The target is the resolvase/invertase-type recombinase catalytic domain-containing protein from Pseudobutyrivibrio.

Target sequence: MVRESMIIKDKSKKEIINRIIGGEAKNRGFNCDSLRKGQLTHYLAIFSRKTKGKAQRFDIFEDLIHKGKISLVCMGQKLDLQYRDELSFETAMKKFAEYMNTIGYKKWMMH

Starting minibinder: VNLEDVDFEEYFKRFDRVMEKLDEVVKELLKSEKLTEKMKKKLDEYTNRIAKPDFDEKEVLKEIERDFEEAMAQ

Modelled complex:
């Protein structure tokens, strides 16, 4: 497999996340932010809100050492998926959205 | 662990501190050309471990430092 042409631009990753996950997150009162690209991790989105004094957050980041590994961290759960092109990245974001919509948002019980 | 009892603001602070430490370690290992496949596997294990909200920050940081020193010594 050729990997050079499969690298997705950071702008495109953020656009895909916003389209697939960001709409529902915003409807639920989450703000989306990205902090930095480090040596190990690249935070693509940090979704956060504070409701009744309780902090609620889920993160989407990728591993810069294990190429193609992308993670969702939500309320003590880490889901790891692989991508190698834009289509599989979009598929991974749809799987993260499914988790959030069926399990992740429900973990907060009140919202 | 019971998620209703977890202080998630405190947990995310612990999570972020460990991730920052891992970034520092990786930066040094790359600069020194000592980022081995063994260490890459350890990095993955640390990130999985801190995803659990009851993780022990002091123990994780101690293990990171030990593994870092071992990698630097080759």
């Amino acid at each position: 497999m050729v990997r050079e042409s499969m690298i997705i631009k950071d702008k495109s990753k953020k656009e895909i996340i916003n389209r697939i996950i960001g709409g529902e997150a915003k409807n639920r009162g989450f703000n989306c932010d990205s902090l930095r690209k480090g040596q190990l991790t690249h935070y693509l989105a940090i979704f956060s809100r504070k409701t009744k004094g309780k902090a609620q957050r889920f993160d989407i980041f990728e591993d810069l050492i294990h190429k193609g590994k992308i993670s969702l961290v939500c309320m003590g759960q880490k889901l790891d998926l692989q991508y190698r092109d834009e289509l599989s990245f979009e598929t991974a974001m749809k799987k993260f959205a499914e988790y959030m919509n069926t399990i992740g948002y429900k973990k907060w019980m009140m919202h | 662990v019971n998620l209703e009892d977890v202080d998630f603001e405190e947990y995310f602070k612990r999570f972020d501190r460990v991730m920052e430490k891992l970034d520092e370690v990786v930066k040094e290992l790359l600069k020194s050309e000592k980022l081995t496949e063994k260490m890459k596997k350890k990095l993955d294990e640390y990130t999985n471990r801190i995803a659990k909200p009851d993780f022990d920050e002091k123990e994780v940081l101690k293990e990171i430092e030990r593994d870092f020193e071992e990698a630097m010594a080759q």

All structures and binding effects described here are predicted by computation, not measured.

## Candidate 1: Phe15

We mutate binder Phe15 to Leu. In the first helix, Phe15 grazes target Tyr43, Asp59, Phe61 and Val73. Per the model, the mutation probably lowers affinity relative to the parent, meaning the best design so far. No reliable pose emerges. The ring may fill space that leucine cannot, and we keep it.

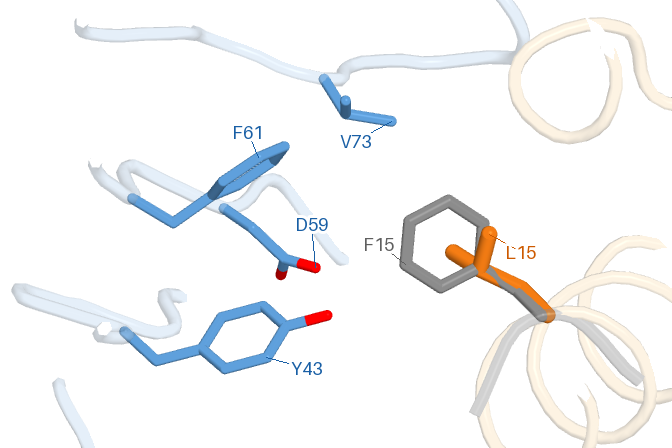
Phe15 to Leu near target Tyr43, Asp59, Phe61 and Val73, with the old side chain gray, the new one orange and target residues blue. Each close-up shows one of several predicted models, with close polar atoms joined by dashes; only those that persist from model to model count as bonds in the text.

## Candidate 2: Asp16

Binder Asp16, which forms a salt bridge with target Arg57, becomes Gly. When binding is computed, this mutation hurts badly. The binder's placement is uncertain, but glycine removes the charge and tends to destabilize helices, and both may matter. Asp16 stays.

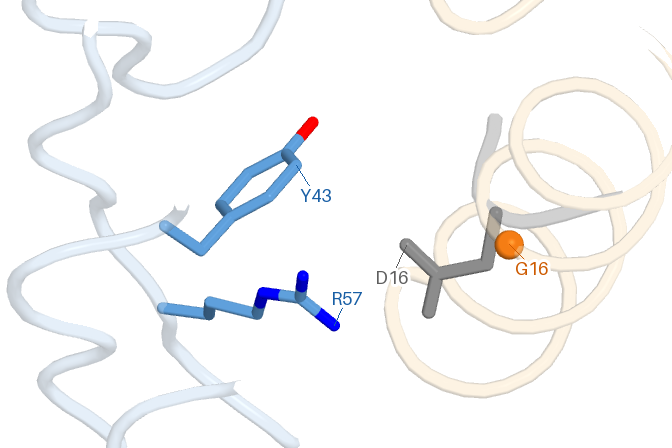
Asp16 to Gly, with target Tyr43 and Arg57.

## Candidate 3: Phe12

Next is binder Phe12 to Leu, replacing a ring that rests against target Arg57. Against the parent, this candidate likely loses on binding. Its pose is unresolved. An aromatic face can lie along arginine's flat, charged group, which leucine may imitate poorly. We retain Phe12.

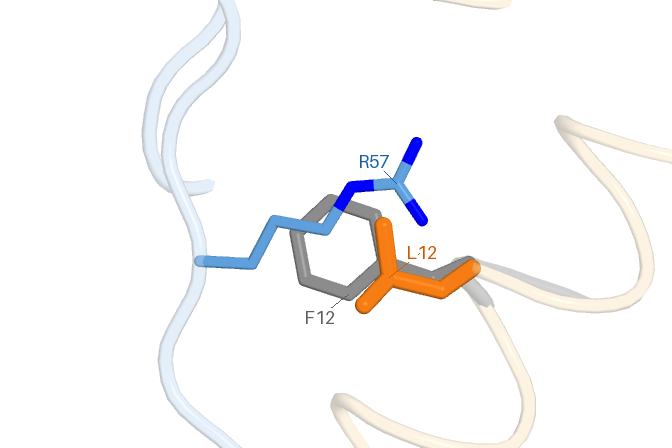
Phe12 to Leu, overlaid on the parent's pose, with target Arg57.

## Candidate 4: Lys27 and Leu35

Two binder mutations come together, Lys27 to Glu and Leu35 to Tyr. Lys27 lies against target Gln39, and Leu35, in a loop, against target Ile65. The model suggests that the pair lowers affinity. With no dependable pose, we cannot tell whether the reversed charge, the bulkier ring or both are responsible. Neither is kept.

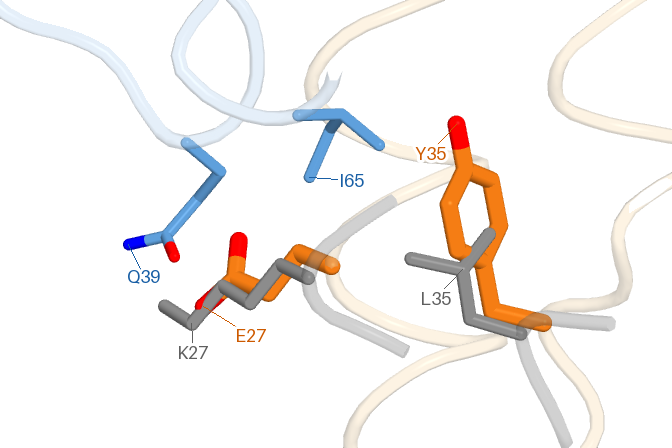
Lys27 to Glu and Leu35 to Tyr, with target Gln39 and Ile65.

## Candidate 5: Asp16

Binder Asp16 to Asn replaces the partner of target Arg57 with a neutral residue of similar shape. Evaluated computationally, the mutation hurts binding. There is no trustworthy pose, but since size hardly changes, the missing charge is the likely cause. The parent stands.

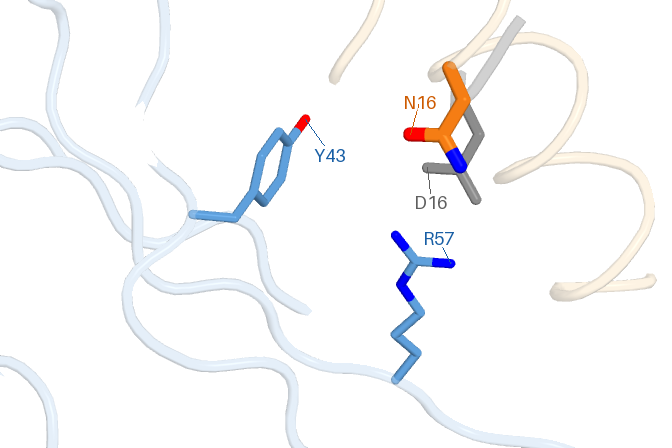
Asp16 to Asn, with target Tyr43 and Arg57.

## Candidate 6: Leu3

Binder Leu3, in the N-terminal loop, brushes target Met75 and Lys107 and now becomes Gln. This candidate likely ties with the parent on binding. Gln3 packs against both residues and hydrogen-bonds to the Met75 backbone. A bond from a potentially mobile end may barely repay the water it displaces. We keep Leu3.

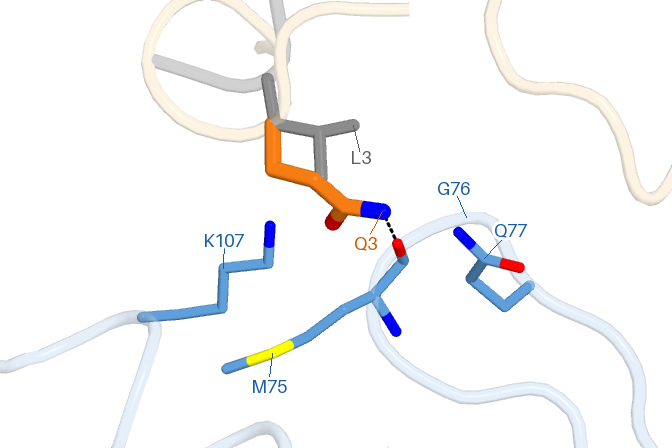
Leu3 to Gln, with target Met75, Gly76, Gln77 and Lys107.

## Candidate 7: Asp16

Binder Asp16 to Leu puts a hydrophobic side chain where the salt bridge to target Arg57 sits. Per the model, it probably reduces affinity. Again no pose is well defined. Leucine suits a helix, so the loss shared by Gly, Asn and Leu points to the negative charge. Asp16 remains.

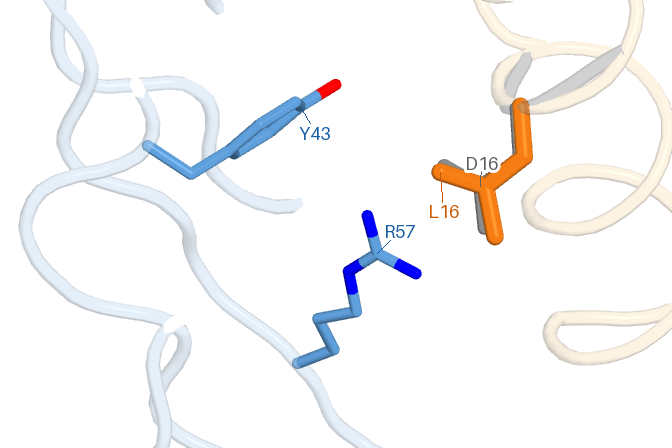
Asp16 to Leu, overlaid on the parent's pose, with target Tyr43 and Arg57.

## Candidate 8: Thr47

In the binder's second helix, Thr47 only skims target Leu40 and Lys78. We compute binding for Thr47 to Arg, and the mutation helps. Arg47 packs against Leu40 and forms a salt bridge with target Asp63, though it also approaches the positive target Lys69.

Elsewhere, binder Met19 gains contact with target Tyr43. Binder Glu9 and Val26 lose their packing against target Ala55 and Ile65, respectively, and binder Asp23 loses a hydrogen bond to the target Gln39 backbone. Arginine's reach and charge plausibly outweigh these costs, particularly as Asp63 also has the binder's negative Asp44 nearby. This becomes the parent.

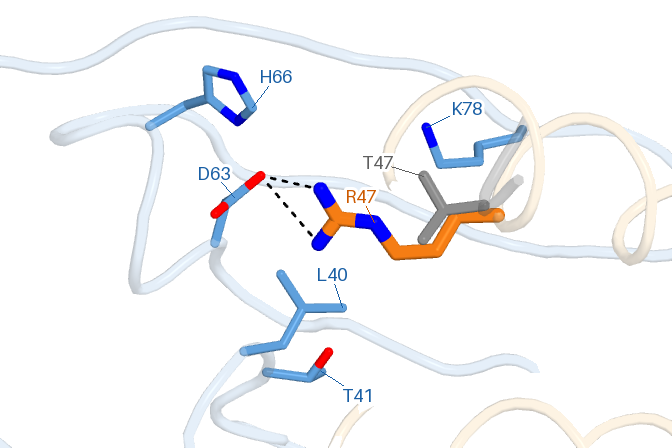
Thr47 to Arg, with target Leu40, Thr41, Asp63, His66 and Lys78.

## Candidate 9: Phe8

Binder Phe8, which leans on target Met75, becomes Trp. Against the parent, this candidate likely wins on binding. Trp8 keeps Met75 and extends to target Gly76. Glycine leaves the loop backbone accessible, and the broader ring probably covers it better. We carry Trp8 forward.

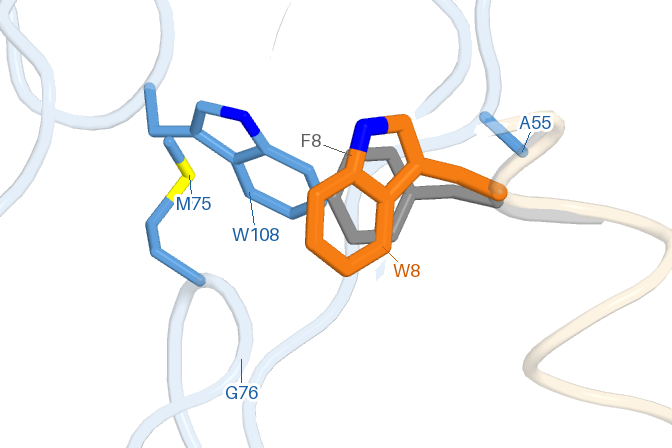
Phe8 to Trp, with target Ala55, Met75, Gly76 and Trp108.

## Candidate 10: Asp23 and Leu30

We combine binder Asp23 to Glu with Leu30 to Lys. In this parent, Asp23 contacts target Gly38 and hydrogen-bonds to the backbone of Gln39 and Leu40, while Leu30 hardly reaches Gln39. Per the model, the pair probably boosts affinity.

Glu23 retains those interactions, packs against Leu40 and adds hydrogen bonds to the backbone and side chain of target Thr41. Lys30 bonds to both the backbone and side chain of Gln39. Long polar side chains seem to suit this loop's available bonding groups, although neither mutation can be credited alone. Both enter the parent.

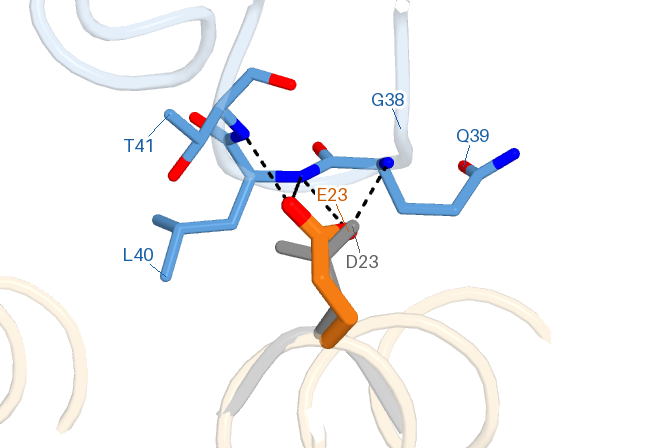
Asp23 to Glu, with target Gly38, Gln39, Leu40 and Thr41.

## Candidate 11: Glu4

Binder Glu4 makes glancing contact with target Tyr105 and Lys106. Binding is modelled for Glu4 to Asp, which neither helps nor hurts appreciably. The shorter side chain has no persistent target contact, suggesting that the original contributes little. Glu4 stays.

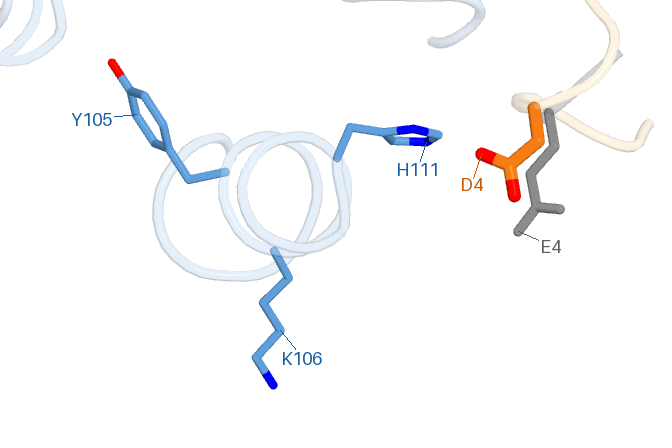
Glu4 to Asp, with target Tyr105, Lys106 and His111.

## Candidate 12: Tyr11

Binder Tyr11 to Glu exchanges a ring that grazes target Val73 for a charge. The result is a likely tie with the parent on binding. Glu11 makes no lasting contact with the target, so this position appears peripheral. We leave Tyr11 in place.

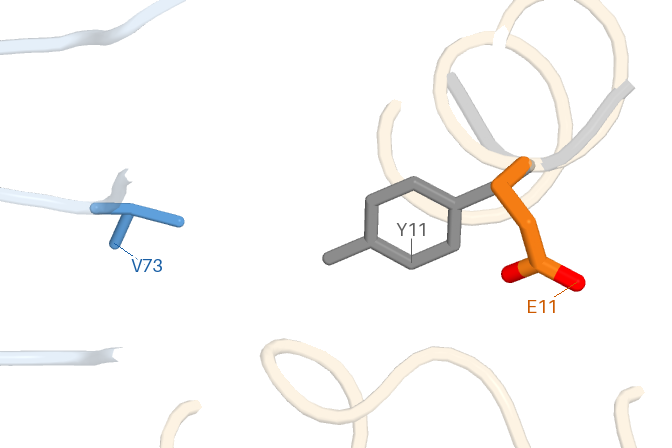
Tyr11 to Glu, with target Val73.

## Candidate 13: Phe12

Binder Phe12, which now packs against target Ala55, Gln56, Arg57 and Met75, becomes Val. The model predicts a large drop in affinity. Val12 holds only Arg57, and binder Glu9 loses a salt bridge to target Lys50. Together with the leucine result, this suggests that the patch needs a broad aromatic side chain. Phe12 is retained.

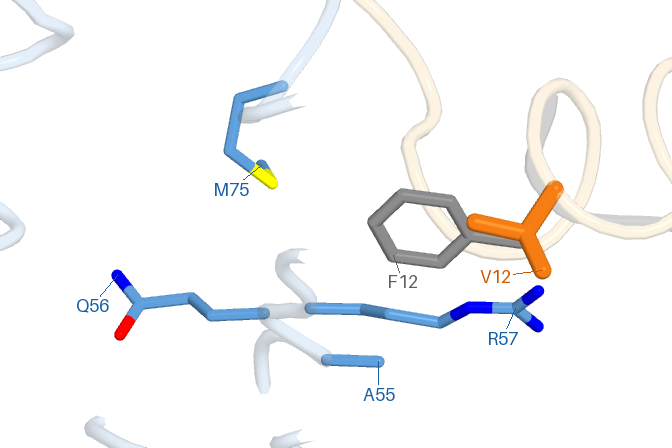
Phe12 to Val, with target Ala55, Gln56, Arg57 and Met75.

## Candidate 14: Met19

Binder Met19 lies against target Thr41 and Tyr43. We evaluate Met19 to Ser, which leaves predicted binding about the same. Ser19 only brushes Tyr43, but binder Arg47 gains hydrogen bonds to target Thr41 and the Leu40 backbone, plus packing against target Phe61. These gains may offset the loss. The parent keeps Met19.

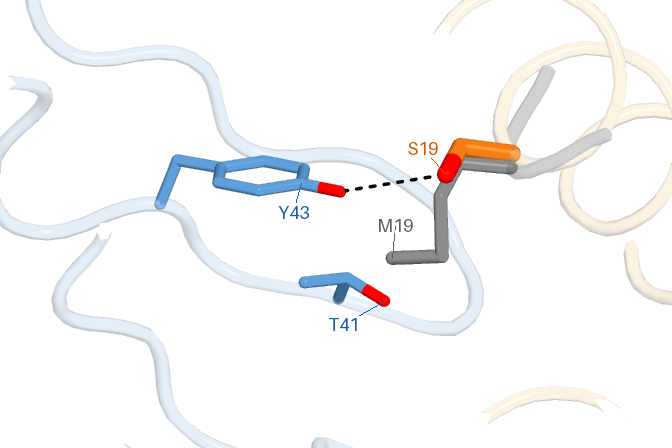
Met19 to Ser, with target Thr41 and Tyr43.

## Candidate 15: Ala51

Binder Ala51, resting against target Lys78, becomes Ile. Compared with the parent, it likely binds about equally well. Ile51 also reaches target Val73 and Gly76, and binder Asp44 gains packing and a hydrogen bond with target His66.

However, Asp44 loses its salt bridge to target Lys69, while binder Met19 and Pro53 lose target Tyr43 and Gly76, respectively. The added bulk seems to trade one set of contacts for another, and Ala51 stays.

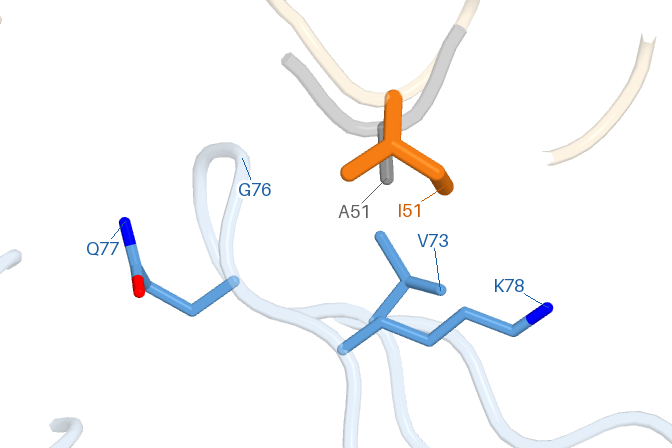
Ala51 to Ile, with target Val73, Gly76, Gln77 and Lys78.

## Candidate 16: Leu22

Binder Leu22 to Phe enlarges a side chain packed against target Leu40. Per the model, this probably weakens binding. Phe22 finds no new partner, and the distant binder Trp8 loses target Gly76. The ring may nudge the first helix, though the contacts do not establish this. We keep Leu22.

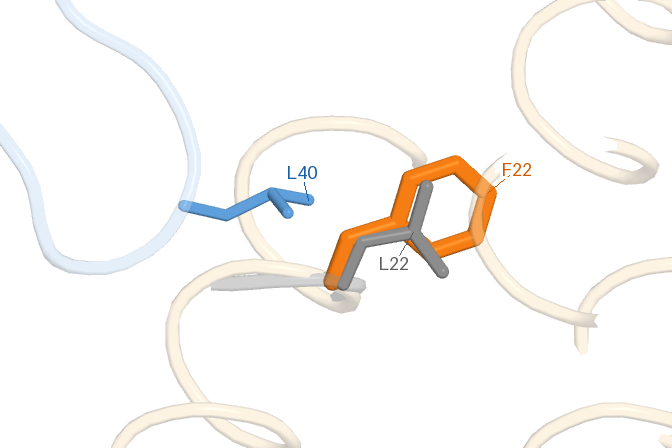
Leu22 to Phe, with target Leu40.

## What the predictions favor

The best design overall is candidate 10, carrying Phe8 to Trp, Asp23 to Glu, Leu30 to Lys and Thr47 to Arg. It is predicted to bind far better than the starting design, with a confidently modelled interface.

Final minibinder: VNLEDVDWEEYFKRFDRVMEKLEEVVKELKKSEKLTEKMKKKLDEYRNRIAKPDFDEKEVLKEIERDFEEAMAQ

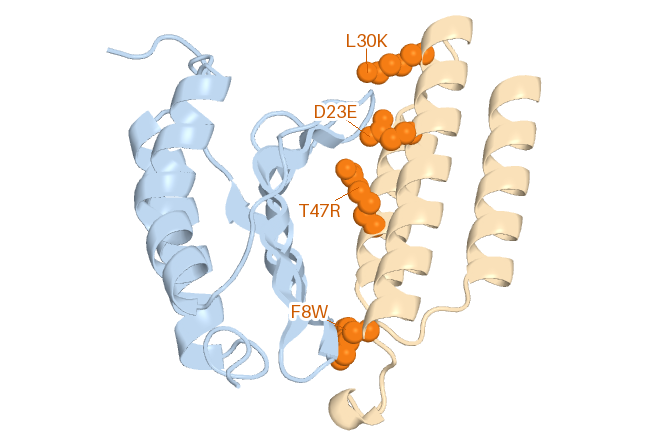
The whole final complex, with the target pale blue, the binder pale orange and side chains that differ from the start as orange spheres.

The predictions favor aromatic residues early in the binder's first helix: Trp8 over target Met75 and Gly76, Phe12 across the strand bearing target Arg57, and Phe15 near target Tyr43. They also favor complementary charges, with binder Asp16 facing Arg57 and binder Arg47 facing target Asp63. Along target Gly38 to Thr41, they favor the binder's long hydrogen-bonding Glu23 and Lys30, tested only as a pair, with binder Leu22 against target Leu40.

Binder positions 3, 4, 11, 19 and 51 tolerate the substitutions tried, without clear predicted gain. The changes to avoid, on these predictions, are smaller aliphatic residues at 12 or 15, loss of the charge at 16, phenylalanine at 22, and the combination of Glu27 with Tyr35.